A nanobody against a glycosyl hydrolase 108 family protein

A tryptophan is the landmark of this site, offering both a broad aromatic face and a ring NH that can donate a hydrogen bond. It sits in a helix of the target, a glycosyl hydrolase 108 family protein from Pseudomonadota, and the binder facing it is a nanobody. All the structures here are models, and every gain, loss or unchanged result is a computed estimate rather than a measurement.

Target sequence: MTYRYSVSFIHAIHYLLPAEGGYVNNPHDTGGQTKLGISQRSYPHLNIAALTEDDATEIYYRDFWLKAGCDKLPAGISLAVFDAAVQHGIKPAVQQLQQALAVLDDGVIGPDTLNAVEAFAPQYLFIRLLNRRALTYARIIAVNPTQKAFLSGWFNRLDKLTSAVLEVL

Starting nanobody: QVQLAESGGGLVQPGGSLRLSCSASGGFSIIYIMGWYRQAPGKQRELVASIEMGASGNTNYADSVKGRFTISRDNVEKRVYLEMNNLKPEDTAVYYCNALRYNTEYWGQGTQVTVSS

This is the structural model for those sequences.
């Protein structure tokens, strides 16, 4: 009785784990060790150095996929929201979805949000989600342009995300 | 609102080391980037080092400090550090912490670093 991951989540995690990189231990980072995007500080009871991909998968499933409501979203859209949740946080990711849908952006996946998703052509919704991510990046840099060095990396991530979403959309 | 608290500045001889610390408190909203800027008398404020507060933790450094300065972070506590090694008189400045959010940024009050023989 150990099955619990959907095909959509399996696809999403195979995209995400390479994007989050490997093991990092920086003695000046009080968060300590980081592996597969999981930090010792965020999970103090874990041995980060011994963290397996299966361990990281369960953390991303529990703390991001489910908390962002991705299990309730169509294939592809779920991946886009999941990636935003990992990069920007749960609430901002759900708000980006709601803004793309033009519904109340309270940061919680409810019936109004789900009905709006059902009514949207998935390819078009994904394009609107990409635009919301890009707008977020642009507004961050508009506030402080001296941080523009990060733009390349942010858009490289969007390119990889786009490829992964189009595989299942 | 976010408040930034800086510490670790001081007077040091050339070749010496200092470690700056900055913590962000207040608010529940995401901070995307934190960083250190510096301003010497008569000069414009310049970026020294910055770091993404998300999982990737990518860094960026001014050319003048690469190999000598290291930025690091605690993304749970929203804190950043600047380890400054092999300090030179040209590094003398007020160092400011910055926190960058979607729609605004916050600055610390600055901490003086003086490199003098």
């Amino acid at each position: 009785m150990t099955y619990r991951y959907s095909v959509s989540f399996i696809h999403a995690i195979h995209y995400l784990l390479p994007a989050e990189g490997g093991y990092v231990n920086n003695p000046h980072d009080t968060g300590g060790q980081t592996k597969l995007g999981i930090s010792q500080r965020s999970y103090p009871h874990l041995n980060i150095a011994a963290l397996t991909e299966d361990d990281a998968t369960e953390i991303y499933y529990r703390d991001f996929w489910l908390k962002a409501g991705c299990d309730k979203l169509p294939a592809g859209i779920s991946l886009a929201v999941f990636d935003a949740a990992v990069q920007h946080g749960i609430k901002p990711a759900v708000q980006q979805l709601q803004q793309a849908l033009a519904v109340l952006d309270d940061g919680v996946i409810g019936p109004d949000t789900l009905n709006a998703v059902e009514a949207f052509a998935p390819q078009y919704l994904f394009i609107r989600l990409l635009n919301r991510r890009a707008l977020t990046y642009a507004r961050i840099i508009a506030v402080n342009p001296t941080q523009k060095a990060f733009l390349s990396g942010w858009f490289n991530r969007l390119d990889k995300l786009t490829s992964a979403v189009l595989e299942v959309l | 609102q976010v408040q930034l608290a800086e510490s670790g500045g001081g007077l040091v001889q050339p070749g010496g080391s200092l470690r700056l610390s900055c913590s962000a408190s207040g608010g529940f909203s995401i901070i995307y980037i934190m960083g250190w800027y510096r301003q010497a008398p008569g000069k414009q404020r310049e970026l020294v080092a910055s770091i993404e507060m998300g999982a990737s933790g990518n860094t960026n450094y001014a050319d003048s400090v690469k190999g000598r300065f290291t930025i690091s972070r605690d993304n749970v506590e929203k804190r950043v550090y600047l380890e400054m090694n092999n300090l030179k008189p040209e590094d003398t400045a007020v160092y400011y912490c910055n926190a960058l959010r979607y729609n605004t940024e916050y600055w610390g009050q600055g901490t003086q670093v003086t490199v003098s023989s």

Numbering runs sequentially along each chain, without an antibody scheme. The tryptophan is the target's W154, next to its F150 and Q147. Each mutant is made in the nanobody and compared with the parent, the best design up to that point.

With Y32F/R101G, recognition of the target is predicted to improve. In CDR1, Y32 lies against the target's H88, T136 and I140, and F32 keeps these and adds P92. Dropping the hydroxyl plausibly suits this fairly nonpolar patch. Position 101 in CDR3 only grazes the target's I140, as either arginine or glycine, and elsewhere the binder's S56 gains a hydrogen bond to the target's R157. The mutations arrive together, so neither can take the credit alone. Both are carried into the new parent.

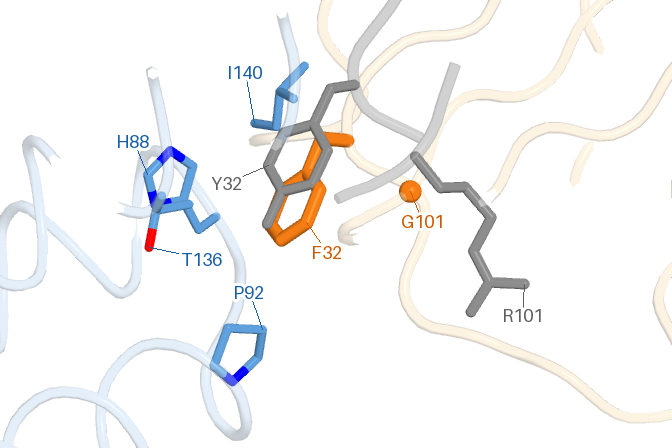
Y32F/R101G beside the target's H88, P92, T136 and I140, with old side chains gray, new ones orange and target residues blue. In every panel, a dashed line is a polar contact in that particular model; only those that persist from model to model count as bonds in the text.

I33S probably binds far more loosely than the parent. I33, in CDR1, rests against the target's Q147, F150 and W154, whereas the serine mutant cannot be placed reliably on the target. A small polar side chain presumably fails to cover the aromatic surface as isoleucine does. I33 stays.

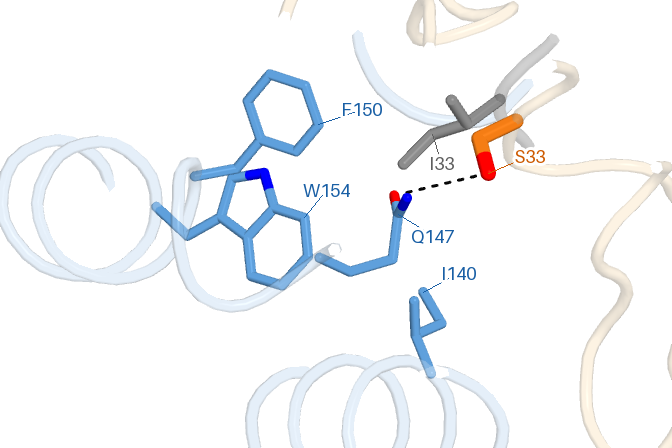
I33S with the target's I140, Q147, F150 and W154.

F32L is probably a worse binder. Leucine still meets the target's H88, P92 and I140 but no longer reaches T136. The surroundings shift too: the binder's I30, I33 and Y37 pick up packing with the target's K91, I140 and T146, respectively, while its L100 loses I140 and V143. The flat ring seems to fill this space better and may help seat CDR3, so F32 is retained.

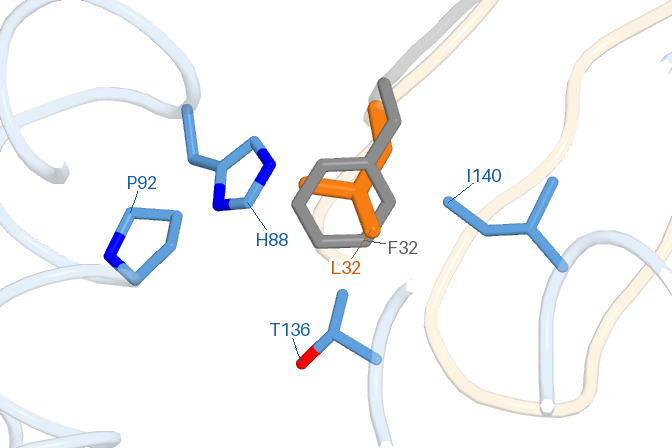
F32L among the target's H88, P92, T136 and I140.

The A55M mutant is predicted to bind more strongly than the parent. A55, in CDR2, touches the target's F64 and V86 and makes a backbone-to-backbone hydrogen bond with V86. Methionine preserves all this and extends to the target's I38 and Y60, apparently filling hydrophobic space that alanine leaves empty. The gain comes despite the loss of the bond from the binder's S56 to R157, and M55 joins the parent.

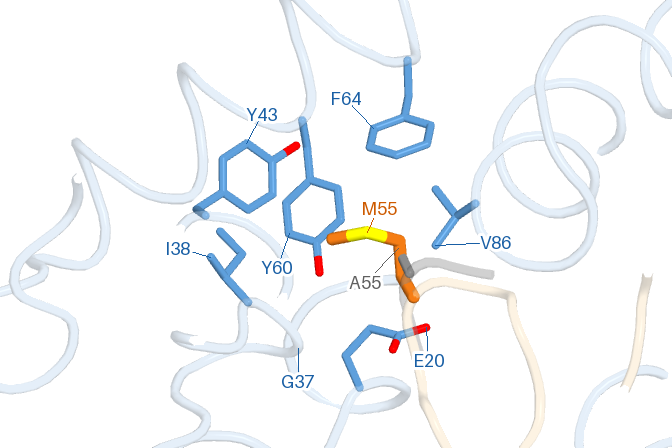
A55M with the target's I38, Y60, F64, V86 and neighbouring residues.

G54D/L100Y weakens predicted binding sharply. In the parent, G54 of CDR2 brushes the target's V86 and Q87, and L100 of CDR3 fits against its I140, V143, N144 and Q147. The mutant gives no dependable model of the complex. Aspartate adds charge and restricts the backbone beside M55, and tyrosine may be too bulky for the leucine's place, but either could be responsible. Neither is kept.

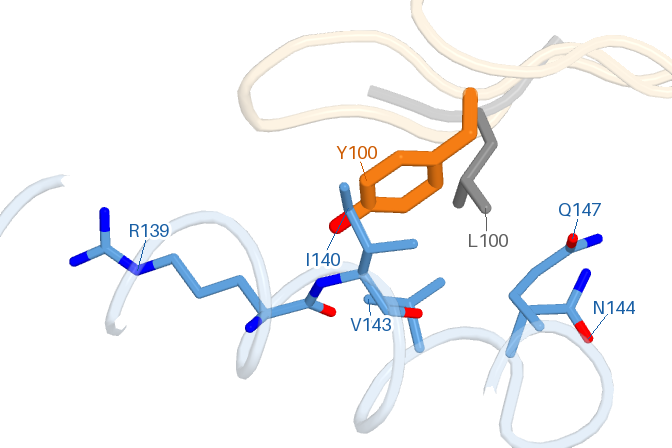
The L100Y mutation beside the target's R139, I140, V143, N144 and Q147.

Should E52L be made, recognition is expected to deteriorate severely. E52, in CDR2, lies along the target's F150 and hydrogen-bonds to W154. With leucine, the binding geometry becomes uncertain. A hydrophobic residue might look appropriate next to aromatic rings, but it cannot accept the tryptophan's hydrogen bond, which is a likely reason for the loss. The parent keeps E52.

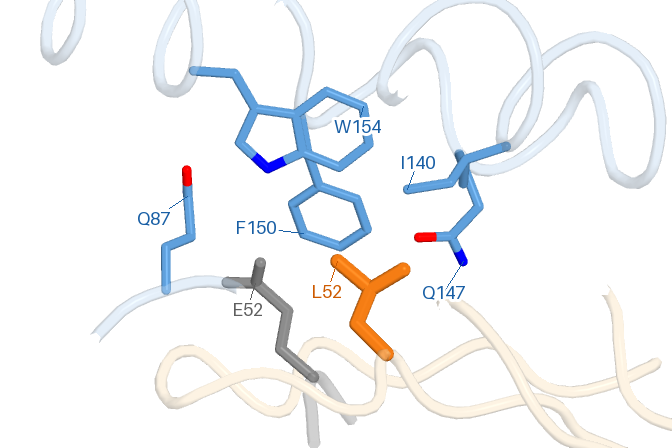
E52L near the target's Q87, I140, Q147, F150 and W154.

Y102E is probably tighter than the parent. Y102, in CDR3, leans on the target's T136 and R139 and hydrogen-bonds to the arginine. Glutamate maintains contact with both, forms a salt bridge with R139 and adds a hydrogen bond to T136. A negative charge appears to complement this part of the helix better than a neutral ring, and E102 is carried forward.

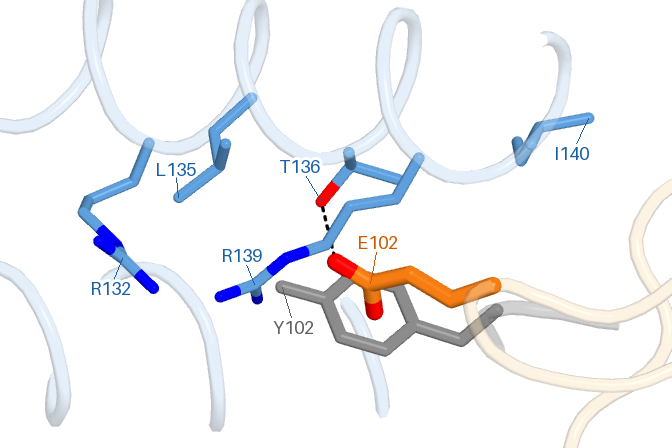
Y102E alongside the target's R132, L135, T136, R139 and I140.

N58D/L100P is predicted to be a much worse binder. In CDR2, D58 comes closer against the target's F150 than N58 does, while P100 holds on to I140, N144 and Q147 but loses V143. The binder's I30 gains the target's Q96 and T136, and its F32 gains Y137, yet M55 loses both Y60 and its backbone bond to V86. This looks like a shift of the whole nanobody that unseats CDR2. Proline's constrained backbone or the new charge could cause it, and the pair is discarded.

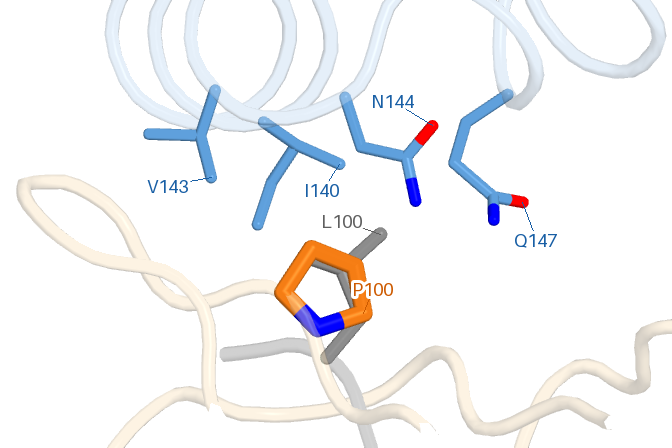
The L100P mutation facing the target's I140, V143, N144 and Q147.

The T104N mutant is modelled as binding about as strongly as the parent. Both threonine and asparagine at this CDR3 position only skim the target's V143, so exchanging one small polar group for another seems to matter little. T104 remains.

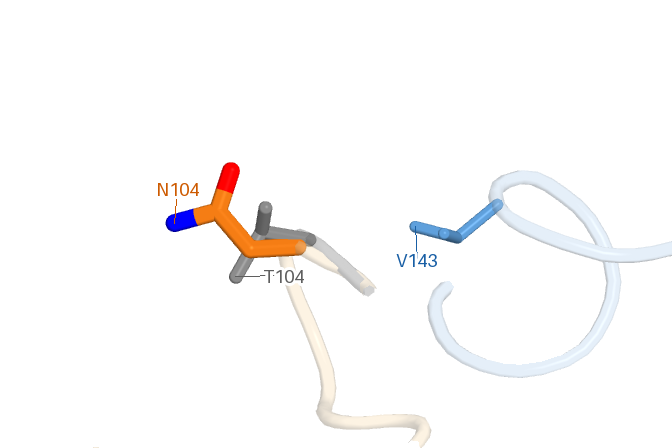
T104N next to the target's V143.

E102D leaves predicted binding roughly as it is. The shorter aspartate gives up the salt bridge to the target's R139 and the hydrogen bond to T136, making only glancing contact with those residues, I140 and V143. The contacts do not explain so little change. Perhaps a negative charge near R139 is enough without an exact pairing. The parent keeps E102.

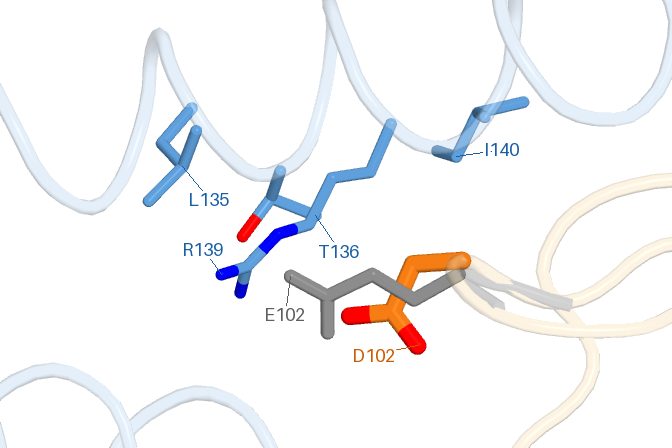
E102D with the target's L135, T136, R139 and I140.

With E52V/L100H, recognition is expected to fall steeply. Valine cannot supply the hydrogen bond that E52 makes to the target's W154, and histidine puts a polar ring where L100 meets I140 and V143. No trustworthy arrangement of the complex emerges. The result agrees with E52L, but since a mutation at 52 can do such damage by itself, we learn little about histidine at 100. Both are dropped.

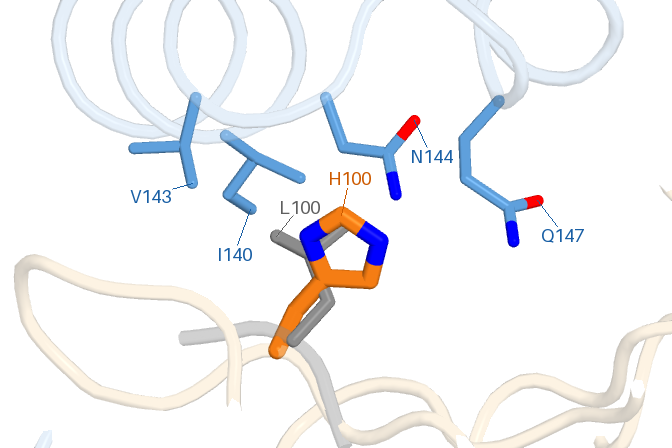
The L100H mutation, with the mutant laid onto the earlier design's pose, near the target's I140, V143, N144 and Q147.

S50K is probably far looser than the parent. S50, in CDR2, hydrogen-bonds to the target's Q147 and touches F150. Lysine contacts both, but its hydrogen bond goes to the backbone of the target's T146 instead. I suspect a long, charged side chain is hard to accommodate where serine makes a short-range bond. S50 stays.

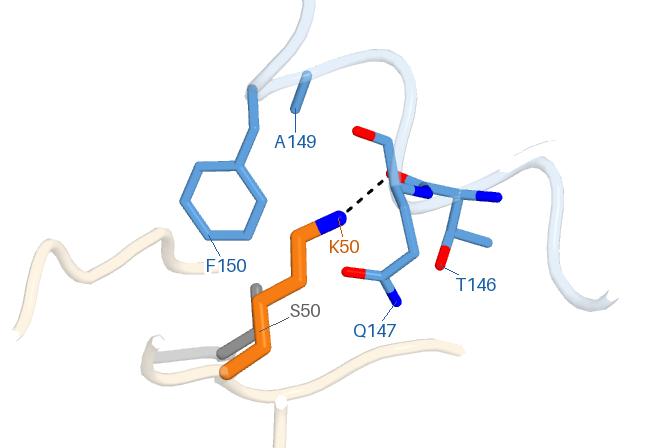
S50K beside the target's T146, Q147, A149 and F150.

M55V is probably a neutral change. Valine keeps the target's Y60, F64 and V86, including the backbone bond, and touches G37 in place of I38. The binder's S56 also gains hydrogen bonds to the target's E20 and R157, which may offset the shorter reach. Both methionine and valine contact Y60, which alanine does not, so some extra hydrophobic bulk seems to be what counts. M55 remains in the parent.

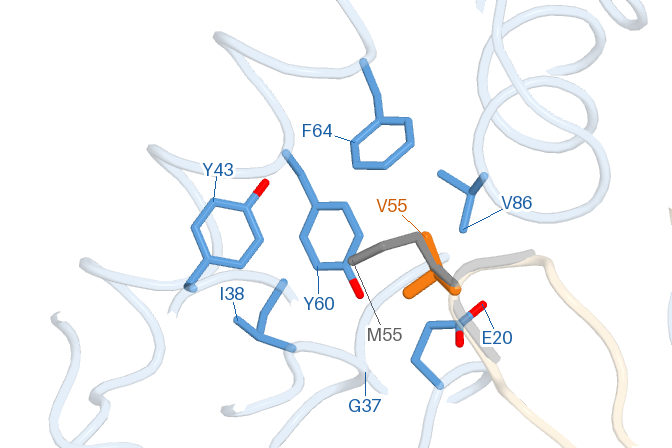
M55V with the target's G37, I38, Y60, F64, V86 and neighbouring residues.

The I30T mutant is predicted to bind about as well as the parent. I30, in CDR1, touches the target's P92, whereas threonine has no persistent partner. That contact apparently contributes little, and I30 is left in place.

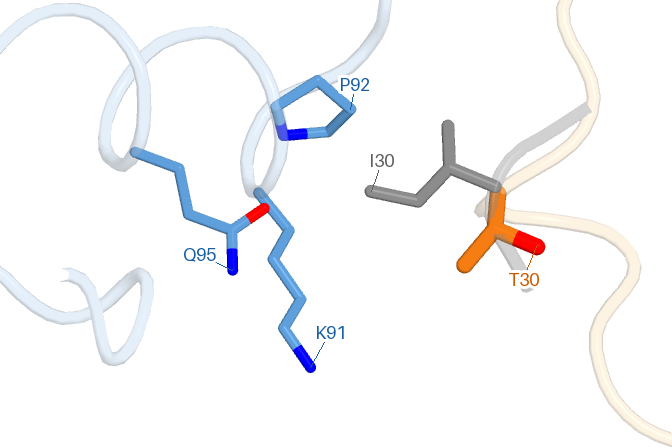
I30T near the target's K91, P92 and Q95.

I30L/E102G weakens predicted binding. Leucine preserves the contact with the target's P92, but glycine loses the salt bridge to R139 and the hydrogen bond to T136, and merely grazes R139, I140 and V143. The binder's E105 gains some packing against the target's N144. Given the tolerance of threonine at 30, losing the acidic side chain is the likelier cause, although this mutant does not isolate it. Neither mutation is kept.

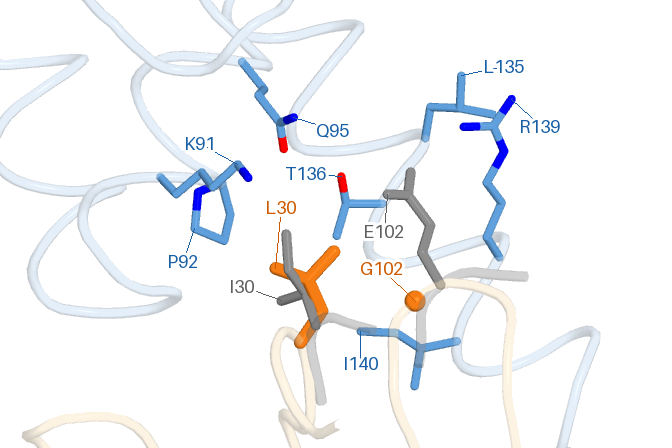
I30L/E102G with the target's K91, P92, Q95, L135, T136, R139 and I140.

The best design overall carries Y32F/A55M/R101G/Y102E. It is predicted to bind far better than the starting nanobody, and its interface is modelled with confidence.

Final nanobody: QVQLAESGGGLVQPGGSLRLSCSASGGFSIIFIMGWYRQAPGKQRELVASIEMGMSGNTNYADSVKGRFTISRDNVEKRVYLEMNNLKPEDTAVYYCNALGENTEYWGQGTQVTVSS

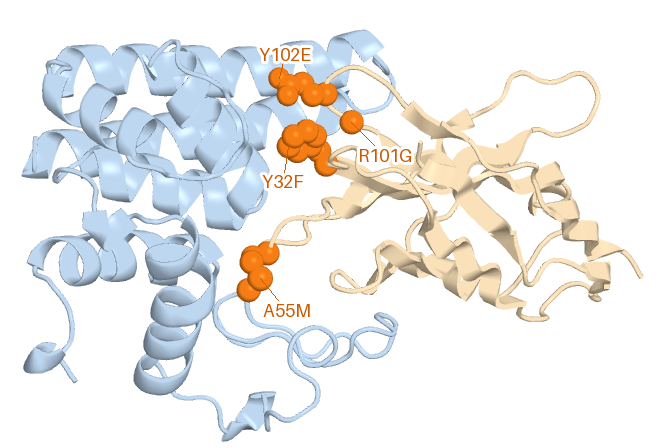
The whole final complex, with the target pale blue, the binder pale orange and the side chains that differ from the start as orange spheres.

The predictions favor a binder that meets the target's Q147, F150 and W154 with hydrophobic isoleucine at 33, small polar serine at 50, and glutamate at 52 to accept the tryptophan's hydrogen bond. They also favor phenylalanine at 32 against the target's H88, P92, T136 and I140; methionine or valine at 55 against Y60, F64 and V86; and an acidic residue at 102 near R139. Leucine at 100, against the target's I140 and V143, is the prudent choice, although its replacements appear only in double mutants. The binder's Y37 and E105 add hydrogen bonds around the target's N144 but remain untested, while positions 30 and 104 tolerate the small polar substitutions tried.

The models argue against serine at 33, lysine at 50, a purely hydrophobic residue at 52 and leucine at 32. With less certainty about the individual mutations, they also discourage aspartate at 54 or 58, tyrosine, proline or histidine at 100, and glycine at 102.